Student: How does a small protein grip a site that combines strands and loops rich in serine and glycine, a few positive charges, and a greasy helical stretch? The target is a polymer-forming cytoskeletal protein from Turicibacter, and the design is a 63-residue minibinder.

Target sequence: MDHKKQNLNISSKLHLVGGDYKKVHISGSGTFSGDLNCDTFQTSGKANLEGNLLTNQFYSSGKVLSTGALSCQEEIKVSGKACFEKSVTAKEIIVSGILESFEQISGEKVKVSGCVRAKSMKADEVFISGSMNVQELLQAQELTVSGWLNVSGGIEVEQIKVAGHVSCEGLLSGESVRLEAMSGSTFKEIGATEVEIMRSSMESGMTQMVGSLLNTLMGGLSPLKKVSGELIEADTITVEYAKISKISGHDIIIGPNCVIDEIEYSGSLSIDESSVVHHQVMV

Starting binder: MNLKKYSEEKIEGLIWSLANSIEEGAFDIDEATQEQIEDFAEEYGVTADDFKIVARAVKKALQ

The predicted pose of the binder on its target:
């Protein structure tokens, strides 16, 4: 590494060819043609990148538009808006603003309190308190959703916990899947070891506040929304307040207020008196 | 103003996301620029004015 790299501070409007810098700090407007390599990239103004950005630290409270990729060795923090036409990679990705990639966003830990949009996502840990939209595949070891997640393709996890909402149009695959029963979450198929769709008793303060505001702002409450899907296949399955076409597993507990078209079980089956199961068979 | 033009699901999602973001100290509607508000409103599929209404209501409820 050339340790003679210089700092670059842009407080006006400049057009530069990319290259190697130590610290790039933009408070004005910077346009870079070609690839940009630096130790730290920071902007509170506007940056237009017409190439790939390689850095160790990326901090933006302003606006970044790039036709290339962002390869960050350590940390990305976005409190403004950043859009990359190619992939975005870092060990830790923290988004309180808006981050979009037209390709993959990948890392070790991803925390989203703002909005993220990606074609695909791969990380070790993903925490979503804001909003995330993934067009194809979301892969993680651990996925925690207290906000709102939409995935048009599929989800592959070790563990997923959803206190807010998830909508998955493809296969939700994991070892452990836990969804809040009153979330209105939707799925096509769940394949797992353990599946729980149950009401949470622990987060009453936030849940009560959200419900009260929804009632105030919308003028009354709709009926609570059941979780719905086409198929659950797992070893152990416990559900309540769900509408599911087919459930297949070893030990199955159907709690209150479910509508299930078909159940296949190989161990035990318990059905609450308030629920409707149209067909059941031991296999 | 007239939030009934949106589905309950959309507004519920917006409330949840804002409540978490504001509680974490990641967003403050009173310090946000108009451009930030417009960008977020677009992502949530609401108007900027309606986004402000919901965000202010959430911030007030969390105080």
């Amino acid at each position: 590494m050339d340790h003679k790299k210089q700092n670059l501070n842009i407080s006006s409007k400049l057009h530069l060819v990319g290259g190697d810098y130590k610290k790039v700090h933009i408070s004005g407007s910077g346009t870079f043609s070609g690839d940009l390599n630096c130790d730290t990239f920071q902007t509170s103004g506007k940056a237009n990148l017409e190439g790939n950005l390689l850095t160790n630290q990326f901090y933006s409270s302003g606006k970044v538009l790039s036709t290339g990729a962002l390869s960050c060795q350590e940390e990305i923090k976005v409190s403004g808006k950043a859009c990359f036409e190619k992939s975005v990679t870092a060990k830790e990705i923290i988004v309180s603003g808006i981050l979009e990639s037209f390709e993959q966003i990948s890392g070790e830990k991803v925390k989203v309190s703002g909005c993220v949009r990606a074609k695909s996502m791969k990380a070790d840990e993903v925490f979503i308190s804001g909003s995330m939209n993934v067009q194809e595949l979301l892969q993680a070891q651990e996925l925690t959703v207290s906000g709102w997640l939409n995935v048009s393709g599929g989800i592959e996890v070790e563990q997923i916990k959803v206190a807010g909402h998830v909508s998955c149009e493809g296969l939700l695959s994991g070892e452990s899947v836990r969804l809040e029963a009153m979330s209105g979450s939707t799925f096509k198929e769940i394949g797992a070891t353990e599946v729980e769709i149950m009401r949470s008793s622990m987060e009453s303060g936030m849940t009560q506040m959200v419900g009260s505001l929804l009632n105030t702002l919308m003028g009354g409450l709709s009926p609570l929304k059941k979780v719905s899907g086409e198929l659950i296949e797992a070893d152990t399955i416990t559900v309540e307040y769900a509408k599911i076409s087919k459930i297949s597993g070893h030990d199955i507990i159907i709690g209150p207020n479910c509508v299930i078209d078909e159940i296949e079980y190989s161990g035990s089956l318990s059905i609450d008196e308030s629920s409707v199961v149209h067909h059941q068979v031991m296999v | 103003m007239n939030l009934k033009k949106y589905s309950e699901e959309k507004i519920e999602g917006l409330i949840w996301s804002l409540a978490n973001s504001i509680e974490e100290g990641a967003f403050d509607i009173d310090e946000a620029t108009q451009e930030q508000i417009e960008d977020f409103a677009e992502e949530y599929g609401v108007t900027a004015d309606d986004f402000k209404i919901v965000a202010r209501a959430v911030k007030k409820a969390l105080q």

Tutor: It has to satisfy polar groups while covering nonpolar ones. All structures and binding outcomes here come from computation, not measurement. Each candidate edits the best binder so far, the baseline, and is compared with it.

Student: Does changing glutamate 43 to glycine and tyrosine 44 to leucine leave binding intact?

Tutor: No, the pair is predicted to impair it. In the binder's second helix, Glu43 lies against target Ile98 and Cys115 and forms a salt bridge with Arg117. Glycine offers only a backbone hydrogen bond to that arginine. Leu44 still touches target Cys115 but loses Ser131. The lost packing and charge pairing probably matter, though neither edit can be blamed alone.

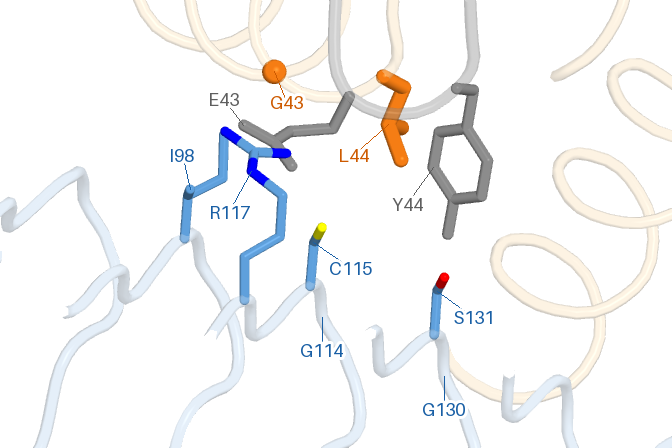
Glutamate 43 to glycine and tyrosine 44 to leucine, with old side chains gray, new ones orange, and target residues including Ile98, Cys115 and Arg117 blue. Each close-up shows one of several predicted models, with close polar atoms joined by dashes; the description keeps to bonds found in a majority of the models.

Student: What does glutamate 9 to lysine do to complex formation?

Tutor: It is predicted to leave it unaffected. Either side chain rests on target Trp148 from the first helix, which suggests that the sign of the charge matters little here.

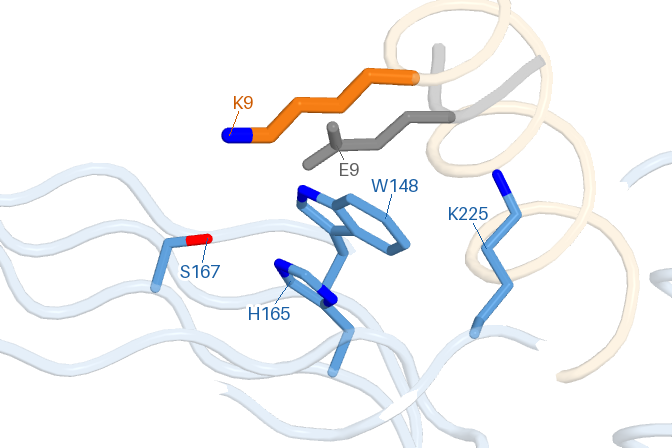
Glutamate 9 to lysine, with target Trp148, His165, Ser167 and Lys225.

Student: How does tyrosine 44 to histidine alter the interaction?

Tutor: The modelled interaction is about the same. The smaller ring keeps target Cys115 and gives up Ser131, so that second contact seems dispensable. Elsewhere, binder Glu8 gains a salt bridge to target Lys225.

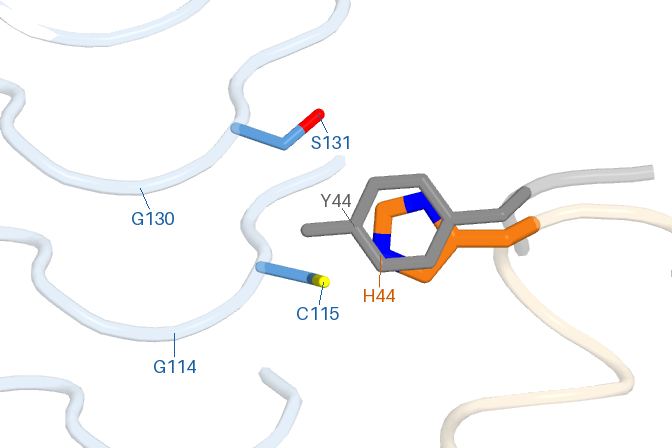
Tyrosine 44 to histidine, near target Cys115 and Ser131.

Student: What is the impact of serine 17 to alanine on binding strength?

Tutor: Predicted strength is unaffected. Removing the hydroxyl from this first-helix residue removes a hydrogen bond to the backbone of target Gly130, but alanine still fits against that glycine. A new salt bridge from binder Glu12 to target Lys225 may offset the loss.

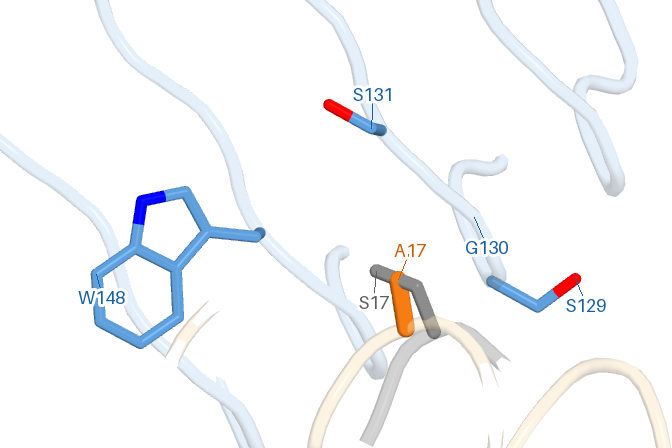
Serine 17 to alanine, beside target Ser129, Gly130 and Ser131.

Student: Does binding survive glutamate 9 to valine with serine 21 to arginine?

Tutor: It is expected to weaken. Val9 still meets target Trp148. Farther along the first helix, Ser21 hydrogen-bonds to the backbone of target Ser113, whereas arginine lies across Ser113 and Gly114 without that bond. A long cation may suit this close approach poorly, but the edits are not tested separately.

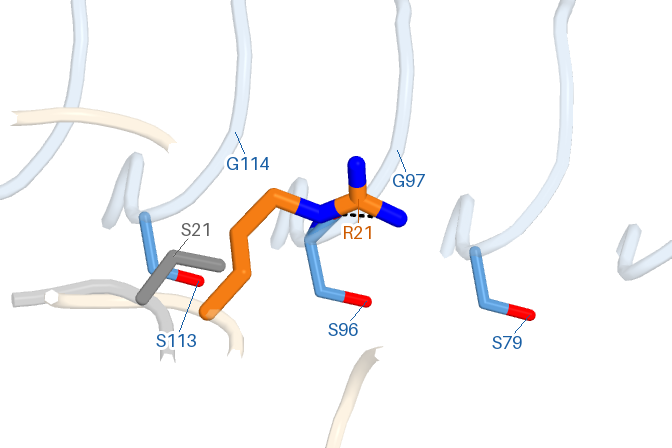
Serine 21 to arginine, with target Ser96, Ser113 and Gly114.

Student: How does complex formation respond to glutamate 8 to threonine?

Tutor: No real change is predicted. This first-helix position trades a hydrogen bond to target Ser222 for packing against Leu214, apparently an even exchange.

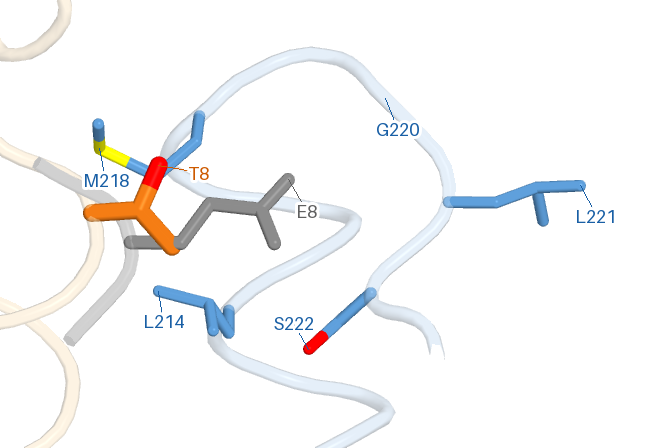
Glutamate 8 to threonine, near target Leu214, Met218 and Ser222.

Student: What happens to the interaction with glutamate 8 to phenylalanine and alanine 57 to isoleucine?

Tutor: It is essentially unaltered in the model. Phe8 replaces the hydrogen bond with packing across target Leu214, Met218, Leu221 and Ser222. In the third helix, Ile57 settles on target Leu213, which alanine only grazes. The contacts don't explain why this extra packing brings no gain.

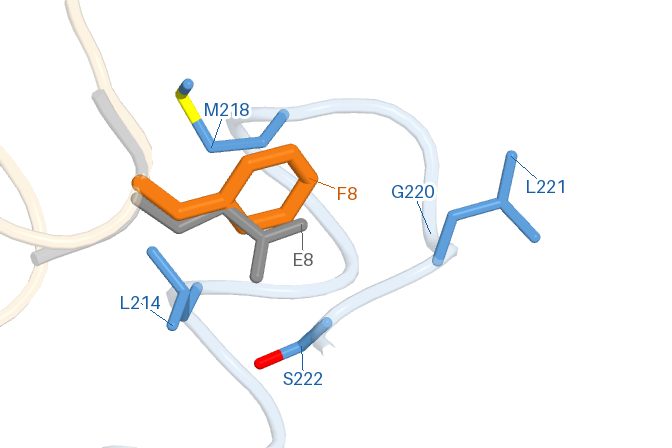
Glutamate 8 to phenylalanine, with target Leu214, Met218, Leu221 and Ser222.

Student: How do leucine 3 to methionine and asparagine 20 to histidine affect binding strength?

Tutor: Computed strength stays level. Met3, in the binder's opening loop, keeps target Leu217 and adds a hydrogen bond between their backbones. In the first helix, Asn20 bonds to the backbones of target Ser129 and Ser146. Histidine retains only the Ser146 bond while touching both serines and Met206, so gains and losses may balance.

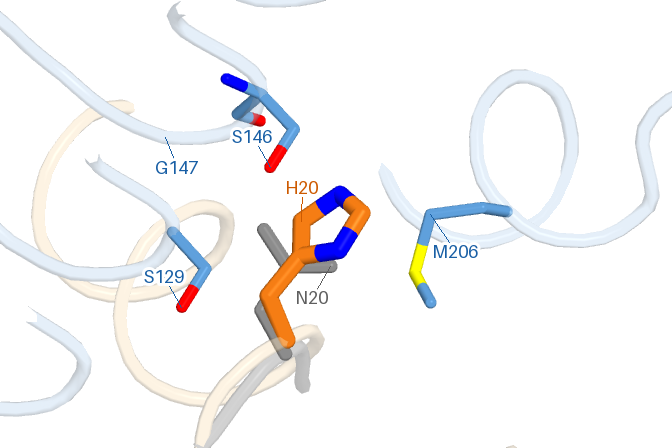
Asparagine 20 to histidine, near target Ser129, Ser146 and Met206.

Student: Is binding intact after glutamate 9 to leucine and glycine 13 to methionine?

Tutor: Yes, it is predicted to be essentially untouched. Leu9 stays on target Trp148, and Met13, a helical turn along, now covers a ring that glycine hardly reaches. More nonpolar contact there seems insufficient to help.

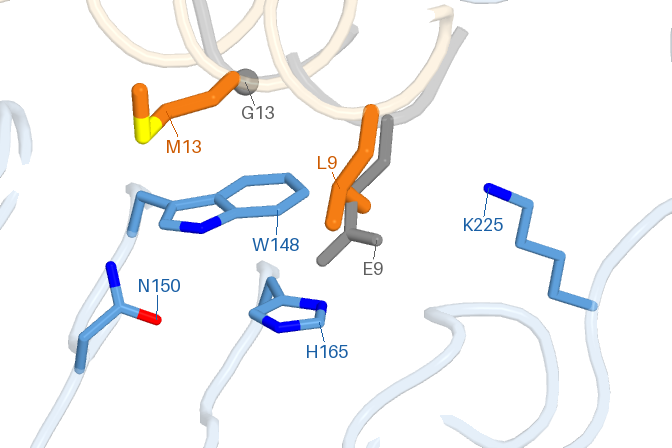
Glutamate 9 to leucine and glycine 13 to methionine, with target Trp148, Asn150 and His165.

Student: What do you predict for complex formation with glutamate 9 to lysine and serine 17 to threonine?

Tutor: It is expected to be unaffected. Lys9 keeps target Trp148 and adds a hydrogen bond to Ser167. Thr17 loses the bond to target Gly130, but extends its packing from that glycine to Ser131 and Trp148, plausibly another even trade.

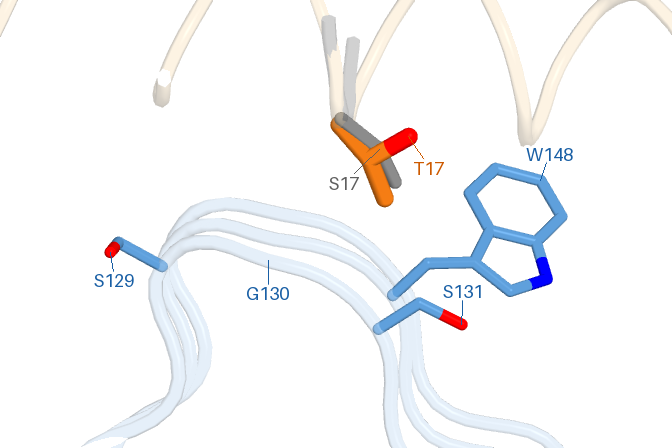
Serine 17 to threonine, beside target Gly130, Ser131 and Trp148.

Student: How does valine 54 to tryptophan change the interaction?

Tutor: The predicted interaction hardly moves. From the third helix, the large ring reaches only target Leu217, just as valine does, while binder Leu3 loses its contact with that residue. The bulk appears to redistribute packing.

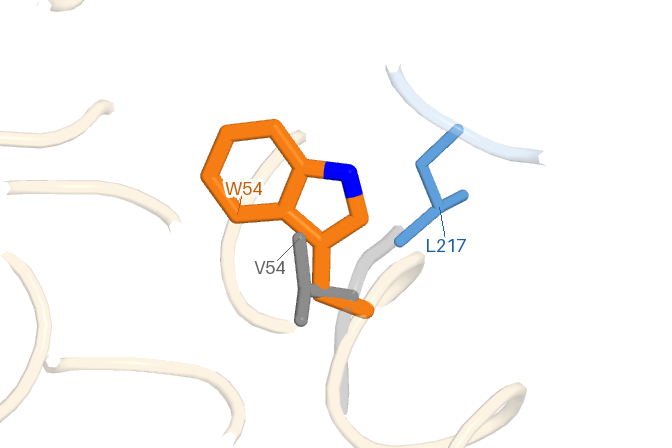
Valine 54 to tryptophan, next to target Leu217.

Student: And binding strength with glutamate 9 to lysine and alanine 41 to glycine?

Tutor: It is computed to be much the same. Lysine again takes glutamate's place on target Trp148, and binder position 41, in the second helix, has no lasting target contact either way. The starting design remains the baseline.

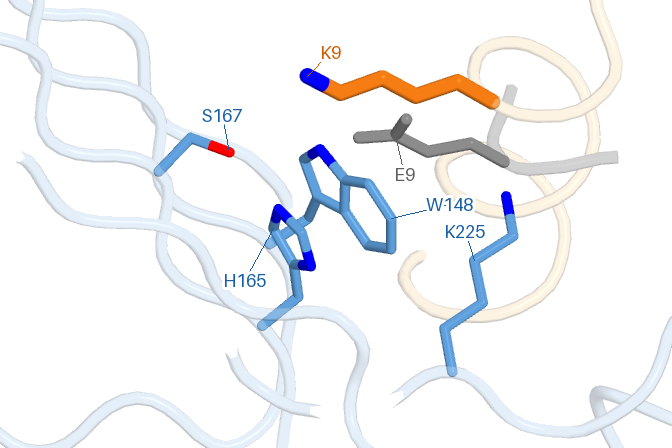
Glutamate 9 to lysine, near target Trp148, His165 and Ser167.

Student: Does glycine 13 to asparagine leave binding intact?

Tutor: Yes, and it is predicted to improve it. Where glycine only brushes target Trp148, asparagine rests on the ring and hydrogen-bonds to Ser131. The Met13 candidate also covers that ring without benefit, so the polar amide is the likelier explanation. Elsewhere, binder Glu8 pairs with target Lys225 and binder Phe40 reaches target Gly114, though binder Asn20 loses its bond to target Ser129. Asn13 joins the baseline.

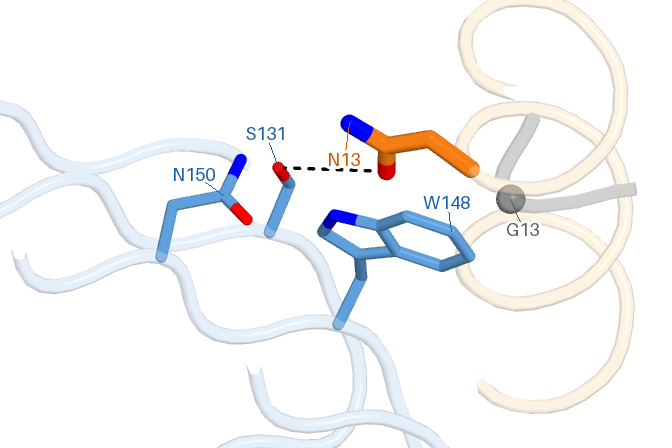
Glycine 13 to asparagine, with target Ser131, Trp148 and Asn150.

Student: What do glutamate 24 to aspartate and aspartate 39 to alanine do to complex formation?

Tutor: It is predicted to be disfavoured, so both are dropped. In the first helix, the shorter Asp24 loses glutamate's hydrogen bond to target Ser129. In the second, Ala39 gives up a salt bridge to target Lys63 and most contact with Lys81. Binder Glu35 loses its hold on Lys63 too. These polar losses probably explain the decline, though each edit's share is unknown.

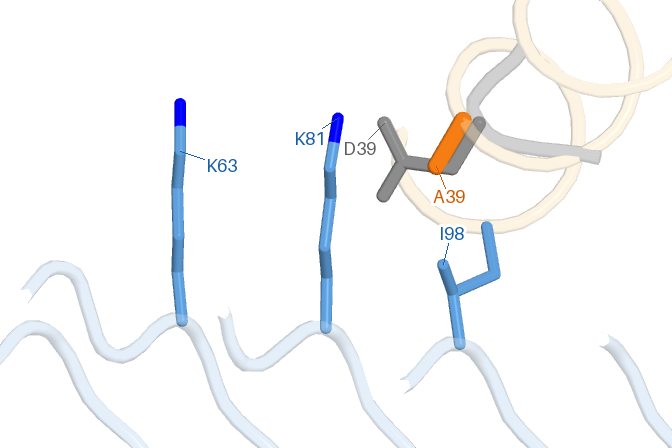
Aspartate 39 to alanine, near target Lys63, Lys81 and Ile98.

Student: How does glutamate 43 to aspartate alter the interaction?

Tutor: The model leaves it about the same. Aspartate preserves the packing on target Ile98 and Cys115, along with the salt bridge and backbone hydrogen bond to Arg117. Either acid seems to serve, and the baseline keeps Glu43.

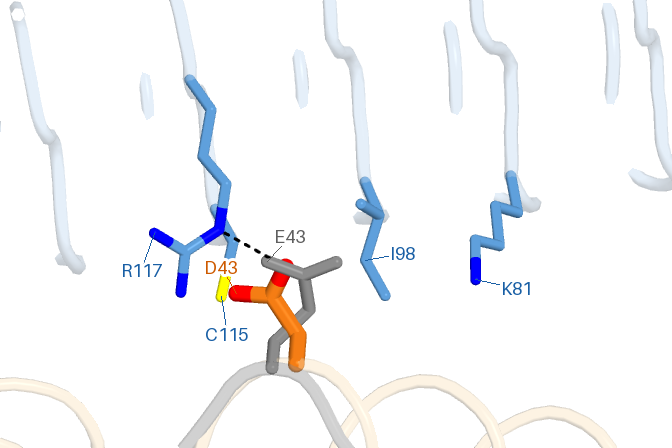
Glutamate 43 to aspartate, with target Ile98, Cys115 and Arg117.

Student: What is the impact of isoleucine 15 to leucine and alanine 19 to glycine on binding strength?

Tutor: Predicted strength increases, and both first-helix edits join the baseline. Leu15 keeps target Val210, Leu213 and Leu214 but leaves Leu217, while Gly19 loses most of alanine's contact with target Met206. Around them, binder Trp16, Glu23 and Ala57 gain contacts with target Ser183, Met206 and Leu213 respectively, and binder Ala61 leaves Leu213. The helices may settle together better, but the edited residues' own contacts don't explain the gain, and neither earns the credit alone.

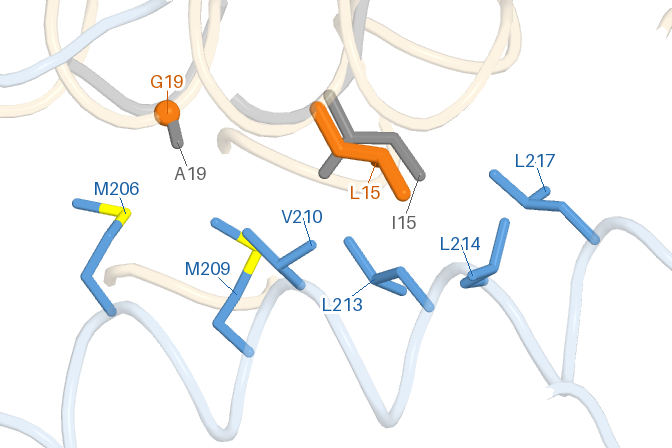
Isoleucine 15 to leucine and alanine 19 to glycine, along target Met206, Val210, Leu213, Leu214 and Leu217.

Student: Which design comes out best overall?

Tutor: The one carrying glycine 13 to asparagine, isoleucine 15 to leucine and alanine 19 to glycine. It is predicted to be far better than the start, with a confidently modelled interface.

Final binder: MNLKKYSEEKIENLLWSLGNSIEEGAFDIDEATQEQIEDFAEEYGVTADDFKIVARAVKKALQ

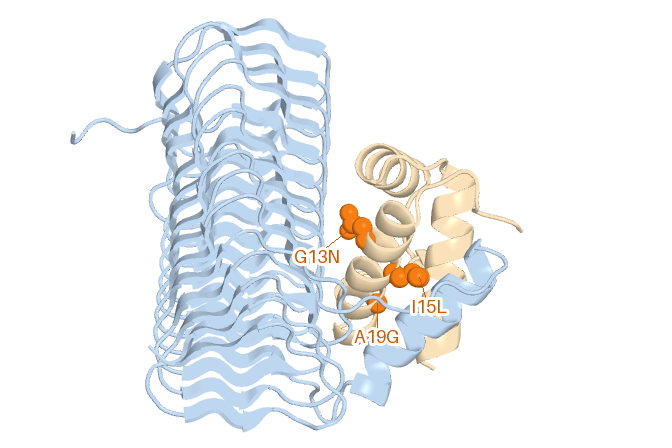
The whole final complex, with the target pale blue, the binder pale orange and the side chains that differ from the start as orange spheres.

Student: So what does this target want from a binder?

Tutor: The predictions favour nonpolar side chains against the target's greasy helix, supplied by binder Ile11, Leu15 and Trp16 with help from Leu3, Val54 and Val58. Leu15 is favoured in combination with the tiny Gly19. Along the target's serines and glycines, they favour hydrogen bonding, notably from binder Asn13 to target Ser131, alongside binder Ser21 and Glu24. Near the target's Lys63, Lys81 and Arg117, they favour acids at binder positions 35, 39 and 43, with Phe40 covering the neighbouring nonpolar patch.

Binder positions 8 and 9 tolerate varied chemistry, and extra bulk at 54 or 57 shows no predicted benefit. The changes to avoid, each seen only within a pair of edits, are removing the acid at 39 or 43, shortening Glu24, and putting arginine at 21.